Antibody variants against an MmcQ/YjbR family DNA-binding protein

A single tyrosine, the only one in the sequence, sits on a strand of the target, an MmcQ/YjbR family DNA-binding protein from the Sinorhizobium/Ensifer group. Around it lie loops that mix glycines with acidic and small hydrophobic residues.

Target sequence: MLTEELEKLALSLPGTQENAHFGTRDFRVGKRIFMSLPEAGRVVFKFTRDQQRMLLEMEPGVCAAVPGGWGDRGWTSLYFVGADEELIRQSMETAWRNVAPKNLVRKNGRH

The binder is an antibody Fv, starting from: VH: QVQLVQSGAEVKKPGASVKVSCKAFGYTFTKHVIHWVRQAPGQGLEWVGWISPKDGETNYAQKFQGRVTMTRDTSISTAYMELSRLRSDDTAVYYCARQNPNRTDLDIWGQGTMVTVSS VL: DIQMTQSPSSVSASVGDRVTIACRASESTDGIVNWYQQRPGKAPQLLIYAASFLQSGVPSRFSGSGSGTDFTLTINSLQPEDFATYYCQQYNGSTLTFGGGTKLEIK

Numbering runs sequentially along each chain, without an antibody numbering scheme. All structures and outcomes here are computed by a structure prediction model, and real binding may differ. Each variant is made from, and compared with, the best design so far, called the incumbent.

1. Problem: The starting design has no reliable pose, so light-chain I32, in CDR-L1, has no assignable contacts. Is I32->V a help, a hindrance, or neither for predicted binding? Solution: A hindrance, and the starting design remains the incumbent. Valine shortens the side chain by one carbon, but this variant also lacks a settled pose, so contacts cannot explain the decline.

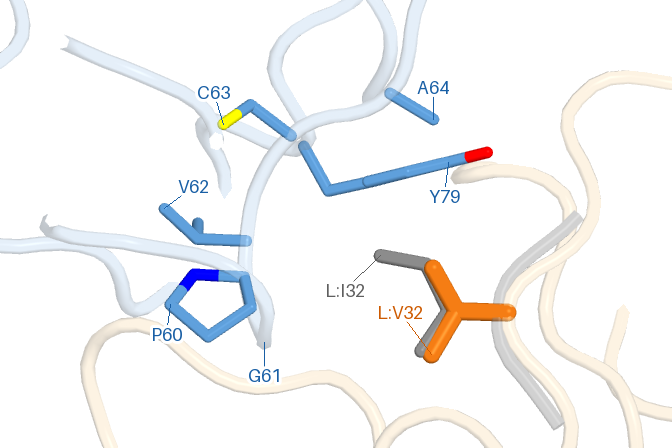
Light-chain I32->V near target G61, V62, C63 and Y79, with the old side chain gray, the new one orange and target residues blue. Each close-up shows one of several predicted models, with close polar atoms joined by dashes; only those that persist from model to model count as bonds in the text.

2. Problem: Light-chain N92, in CDR-L3, likewise has no defined partner. Does the N92->R variant show enhanced predicted affinity over the incumbent? Solution: Yes, greatly enhanced, and it becomes the incumbent. A pose emerges in which the arginine forms a salt bridge with target E39, although it also approaches the positive target R42. The bridge plausibly helps to settle an otherwise poorly anchored binder.

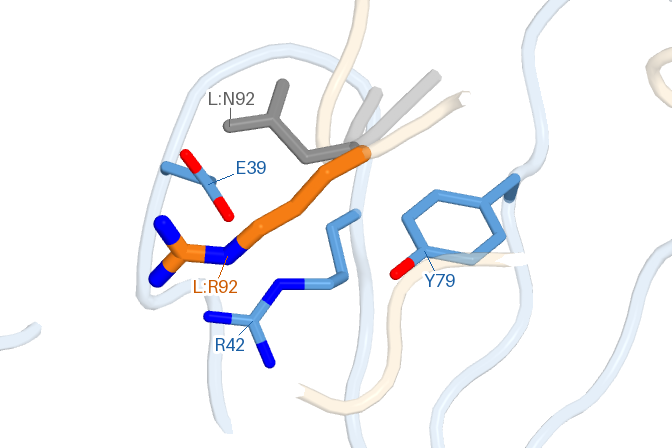
Light-chain N92->R with target E39, R42 and Y79.

3. Problem: Heavy-chain R103, in CDR-H3, rests against G61 in a target loop. Is the target expected to be bound less tightly after R103->Y? Solution: Yes, far less tightly, so arginine stays. The model can no longer place the antibody reliably. A rigid, neutral ring may be a poor stand-in for a flexible, positive side chain beside this loop.

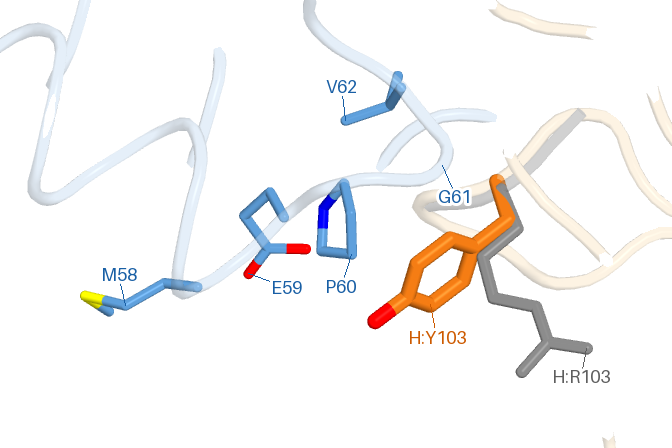
Heavy-chain R103->Y beside target residues M58 through V62.

4. Problem: Heavy-chain T104, in CDR-H3, hydrogen-bonds to the backbone of target G61, in part through its own backbone. What is the verdict on T104->K for modelled binding? Solution: A large hindrance, and threonine is retained. No dependable pose remains. Backbone pairing requires a close approach, which probably leaves too little room for a long, charged lysine.

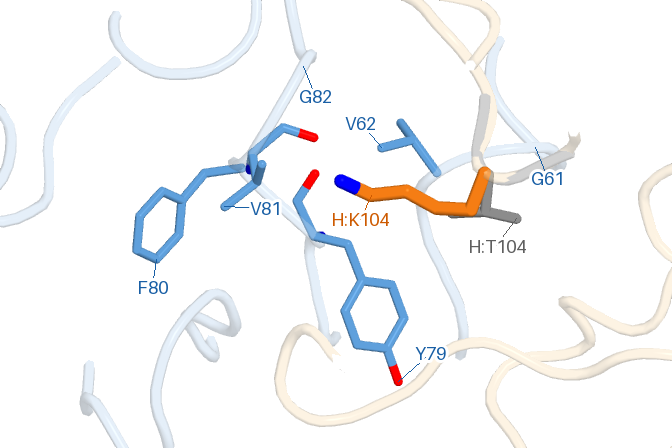
Heavy-chain T104->K, superimposed on the incumbent's pose, with target G61, V62, Y79 and V81.

5. Problem: Heavy-chain P101, in CDR-H3, only grazes target G82. Does P101->R enhance computed affinity? Solution: Yes, it does, and the substitution is carried forward. The arginine makes a salt bridge with target D84. Elsewhere, heavy-chain N102 now lies against target E59, while light-chain G93 and S94 gain hydrogen bonds to target E39 and G41, respectively. Pairing with the acidic loop residue is the likely benefit, though removing proline may also let CDR-H3 adjust.

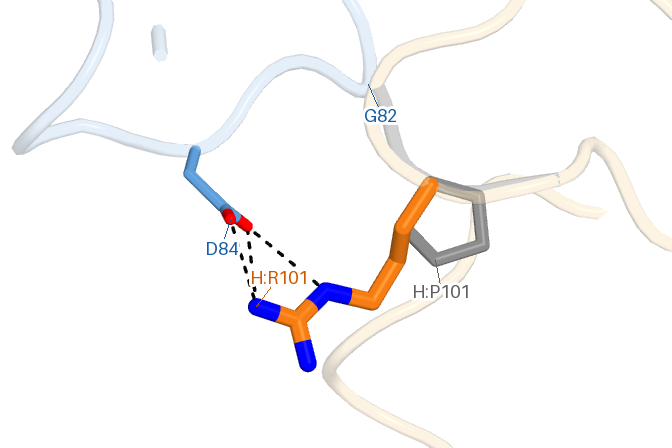
Heavy-chain P101->R with target G82 and D84.

6. Problem: Light-chain Y91, in CDR-L3, packs against the target's lone tyrosine, Y79. Will the modelled complex be looser after Y91->M? Solution: No, tighter, and this variant takes over as incumbent. Methionine only brushes target Y79 and V81, and the hydrogen bonds just gained by light-chain G93 and S94 disappear. These contacts do not explain the gain; perhaps a flexible side chain eases the fit of its neighbours.

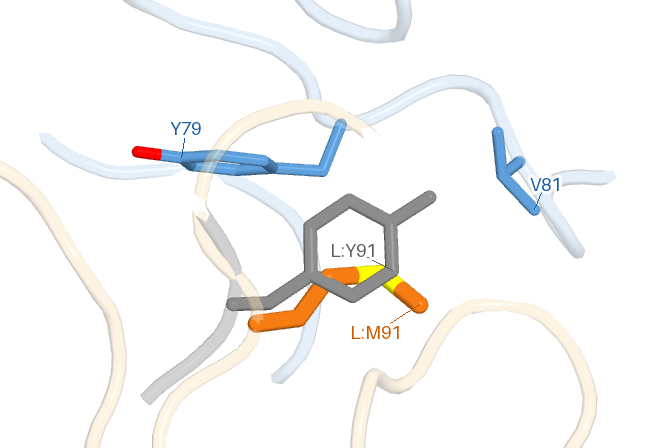
Light-chain Y91->M with target Y79 and V81.

7. Problem: Heavy-chain R101 holds a salt bridge with target D84. Does R101->E help predicted binding, hinder it, or neither? Solution: It hinders, and the incumbent stands. Glutamate puts a negative charge beside target D84, and heavy-chain N102 loses both its hydrogen bond to that aspartate and its packing against target L87. Together with the proline comparison, this suggests that charge complementarity matters here.

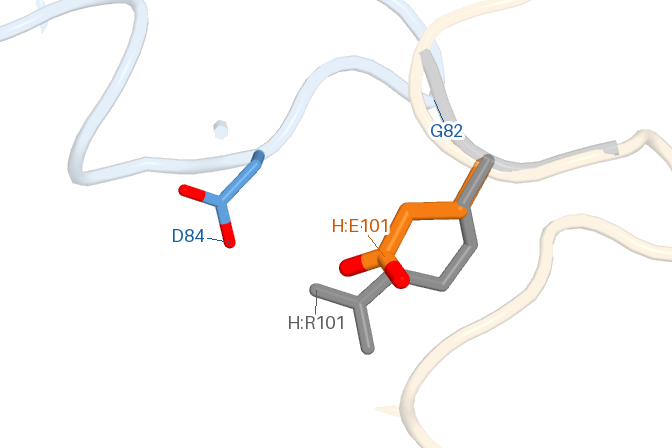
Heavy-chain R101->E with target G82 and D84.

8. Problem: Heavy-chain Q99, in CDR-H3, hydrogen-bonds to the backbone of target V81. Does the Q99->Y variant show enhanced affinity in the prediction? Solution: No, sharply diminished, so glutamine stays. The antibody has no trustworthy placement. Tyrosine probably cannot reproduce the amide's hydrogen-bond geometry, and its ring may crowd the target loop.

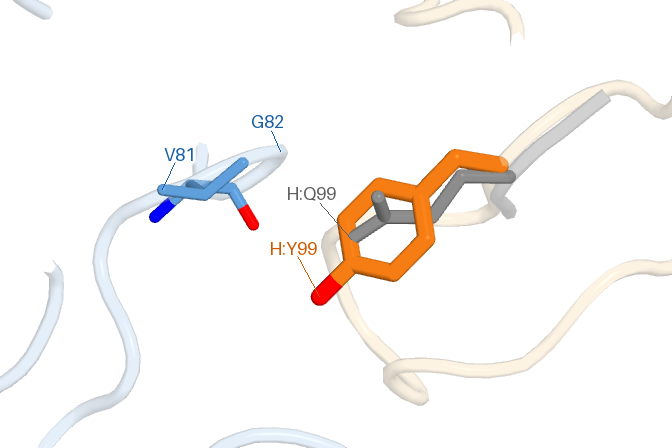
Heavy-chain Q99->Y, superimposed on the incumbent's pose, with target V81 and G82.

9. Problem: Heavy-chain E57, in CDR-H2, leans on target L2. Is the target predicted to be held less tightly after E57->V? Solution: No, about equally tightly, and the substitution is not adopted. Valine still meets target L2. Light-chain D30 gains packing against target R42, and heavy-chain D55 no longer sits near the like-charged target E5. However, heavy-chain N102 loses its packing with target E59, as does light-chain I32 with target G61. These shifts may cancel out.

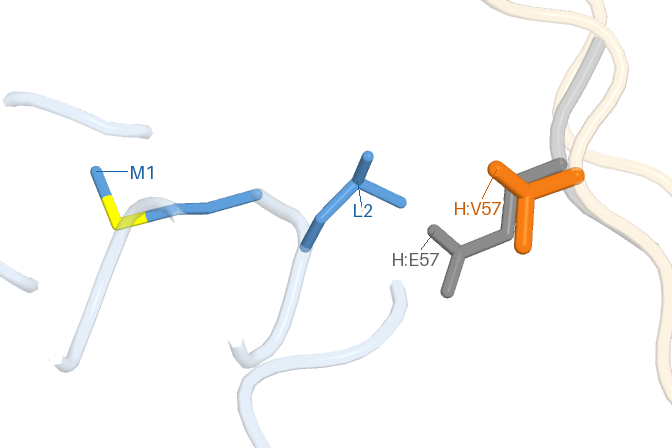
Heavy-chain E57->V with target M1 and L2.

10. Problem: Heavy-chain R103 still lies against target G61. Is R103->S a help, a hindrance, or neither for computed binding? Solution: A severe hindrance, leaving the incumbent in place. The antibody adopts another pose, where serine hydrogen-bonds to target R110 near the C-terminus. Losing arginine's reach and charge seems to undermine the earlier arrangement, and a new hydrogen bond somewhere else need not signal progress.

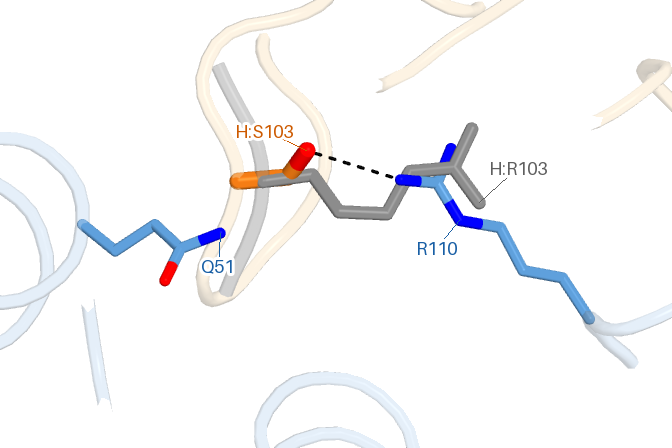
Heavy-chain R103->S with target Q51 and R110, the incumbent overlaid on the variant's pose.

11. Problem: Light-chain R92 pairs with target E39 while lying near the like charge of target R42. Does the reversion R92->N enhance predicted affinity? Solution: No, it is comparable, and arginine is kept. Asparagine makes only glancing contact with target E39. Light-chain D30 and I32 gain packing against target A64, while the light-chain D30 bridge to target R42 and the light-chain A50 contact with target P60 are lost. The arginine that mattered so much in variant 2 now appears dispensable, perhaps because the substitutions adopted since then support the pose.

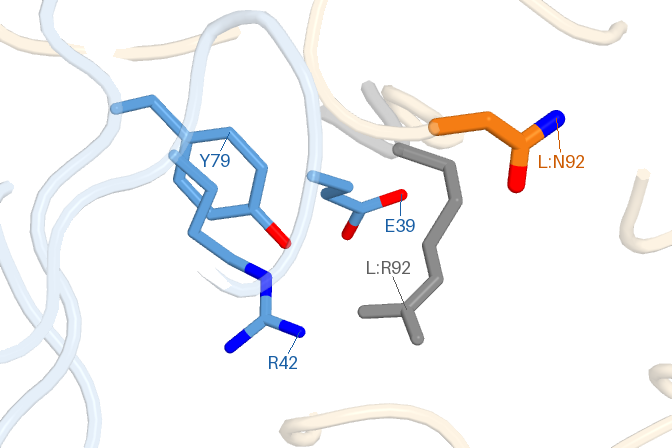
Light-chain R92->N with target E39, R42 and Y79.

12. Problem: Light-chain I32 nestles against target G61, V62, C63 and Y79. Will the target be bound less tightly in the model after I32->E? Solution: Yes, less tightly, so isoleucine remains. The pose changes, with glutamate touching target T48 and Q51 and hydrogen-bonding to the latter. The original patch is largely nonpolar and probably offers little to offset the cost of burying a carboxylate.

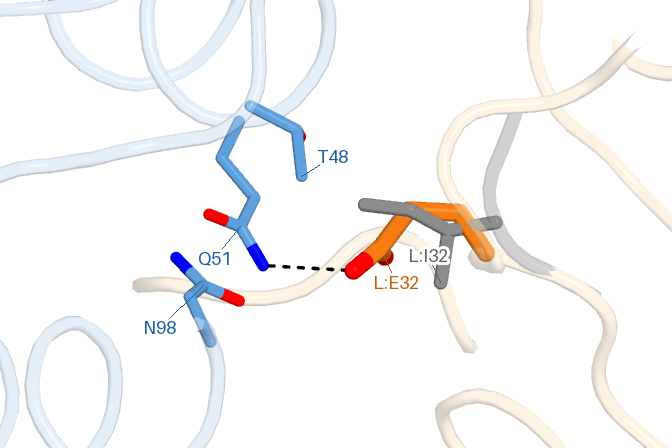
Light-chain I32->E with target T48, Q51 and N98, the incumbent overlaid on the variant's pose.

13. Problem: Heavy-chain R103 contacts target G61. What is the verdict on R103->K for predicted binding: help, hindrance, or neither? Solution: Neither, really, and the incumbent is unchanged. Lysine keeps the contact with target G61, heavy-chain T104 gains a hydrogen bond to that glycine's backbone, and light-chain M91 settles against target V81. A long, positive side chain appears sufficient, with no special need for arginine's guanidinium group.

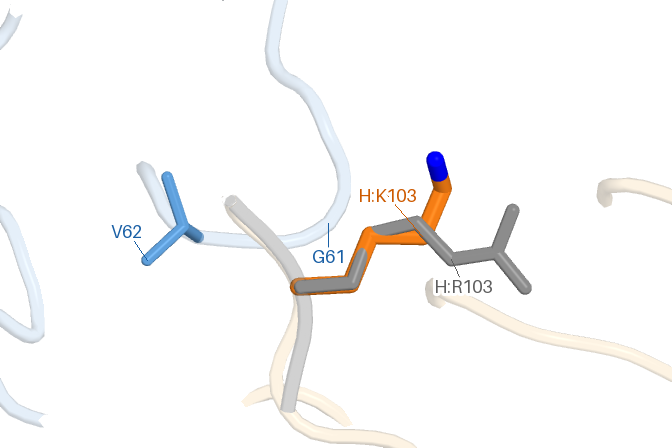
Heavy-chain R103->K with target G61 and V62.

14. Problem: Heavy-chain N100, in CDR-H3, scarcely reaches target G82. Does the N100->T variant show enhanced computed affinity? Solution: Yes, enhanced, and it becomes the incumbent. Threonine touches target G82 just as lightly, so the contacts offer no explanation. Its beta-branched side chain might favor a useful loop shape, but that is conjecture.

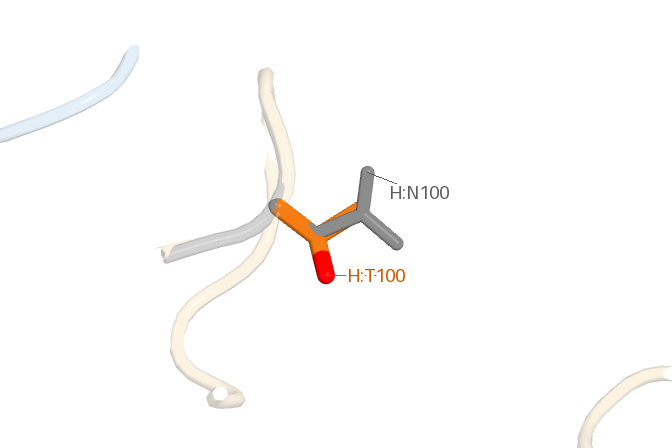
Heavy-chain N100->T, with no target residue near enough to be drawn.

15. Problem: In this incumbent too, heavy-chain R103 sits against target G61. Is weaker binding expected after R103->P? Solution: Yes, much weaker, and the variant is set aside. The antibody takes a different pose, with proline against target Q51, M54 and L55. Proline removes the charge and constrains the backbone, which may also disturb the pairing of neighbouring heavy-chain T104 with the target.

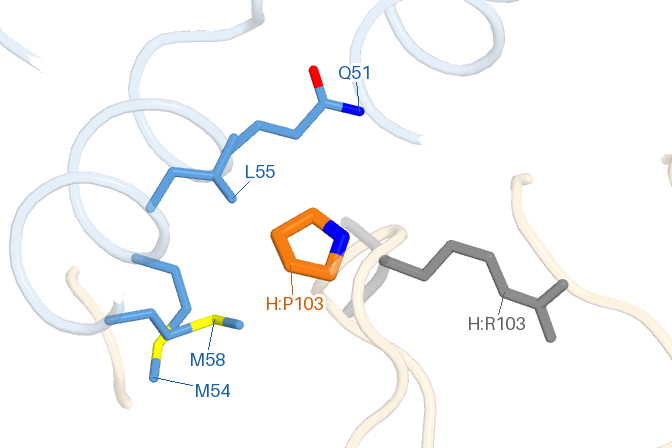
Heavy-chain R103->P with target Q51, M54, L55 and M58, the incumbent overlaid on the variant's pose.

16. Problem: Light-chain S94, in CDR-L3, makes a backbone-to-backbone hydrogen bond with target A40. Is S94->G a help, a hindrance, or neither for modelled binding? Solution: Neither, so serine stays. Glycine preserves the bond, which needs no side chain, and that likely explains the tolerance. Light-chain M91 and R92 gain packing against target V81 and Y79, respectively, and the light-chain G93 backbone bonds to target E39, without a clear net benefit.

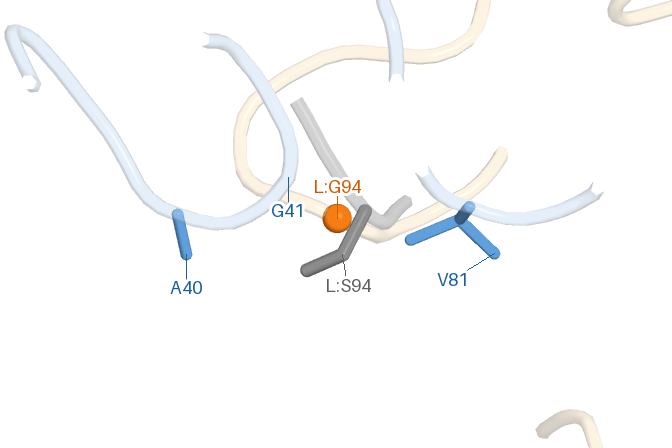
Light-chain S94->G with target A40, G41 and V81.

17. Problem: Heavy-chain R103 retains its contact with target G61. Does R103->Q enhance predicted affinity over the incumbent? Solution: No, it is greatly diminished, and arginine is retained. In an altered pose, glutamine only skims target Q51, T94 and R97. Since glutamine is fairly long and flexible but neutral, its contrast with lysine points to positive charge as important. The arginine shows no salt bridge, however, so this remains an inference.

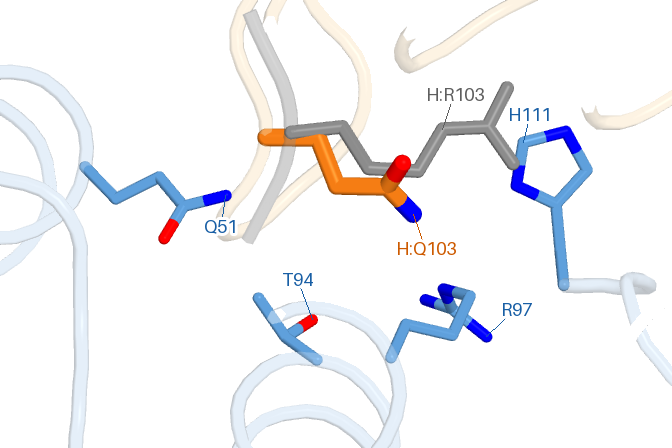
Heavy-chain R103->Q with target Q51, T94, R97 and H111, the incumbent overlaid on the variant's pose.

The best design overall is variant 14, which combines heavy-chain N100->T + P101->R with light-chain Y91->M + N92->R. It is predicted to bind far better than the starting design, with a well-defined interface.

Its sequence is: VH: QVQLVQSGAEVKKPGASVKVSCKAFGYTFTKHVIHWVRQAPGQGLEWVGWISPKDGETNYAQKFQGRVTMTRDTSISTAYMELSRLRSDDTAVYYCARQTRNRTDLDIWGQGTMVTVSS VL: DIQMTQSPSSVSASVGDRVTIACRASESTDGIVNWYQQRPGKAPQLLIYAASFLQSGVPSRFSGSGSGTDFTLTINSLQPEDFATYYCQQMRGSTLTFGGGTKLEIK

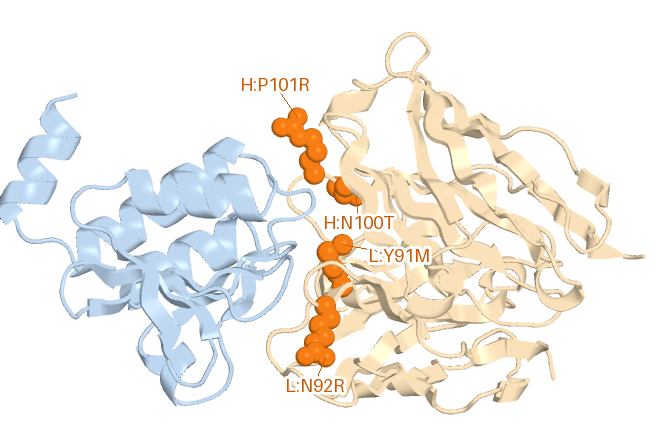
The whole final complex, with the target pale blue, the binder pale orange and side chains that differ from the start as orange spheres.

The predictions favor a binder whose CDR-H3 follows the backbone of the target's loops. Heavy-chain Q99 hydrogen-bonds to target V81, heavy-chain N102 to target G82 and D84, and heavy-chain T104 to target G61. Arginine is favored at heavy-chain 101, opposite target D84, and either arginine or lysine at heavy-chain 103. Threonine at heavy-chain 100 and methionine at light-chain 91 are preferred for reasons their contacts leave unclear.

Beside target Y79, the predictions favor nonpolar isoleucine at light-chain 32 over valine or glutamate. Untested positions complete the modelled interface: light-chain D30 bonds to target R42, S77 and Y79, light-chain A50 and F53 cover target P60, heavy-chain W50 meets target V81, and heavy-chain K54 pairs with target E85. Light-chain R92, facing target E39, helps greatly in the weak starting design but appears optional in a stronger one. Heavy-chain 57 tolerates valine, and light-chain 94 tolerates glycine.

The predictions argue against an acid facing target D84 or the nonpolar patch beside target Y79, against larger side chains such as tyrosine at heavy-chain 99 or lysine at heavy-chain 104, and against every neutral replacement tried at heavy-chain 103.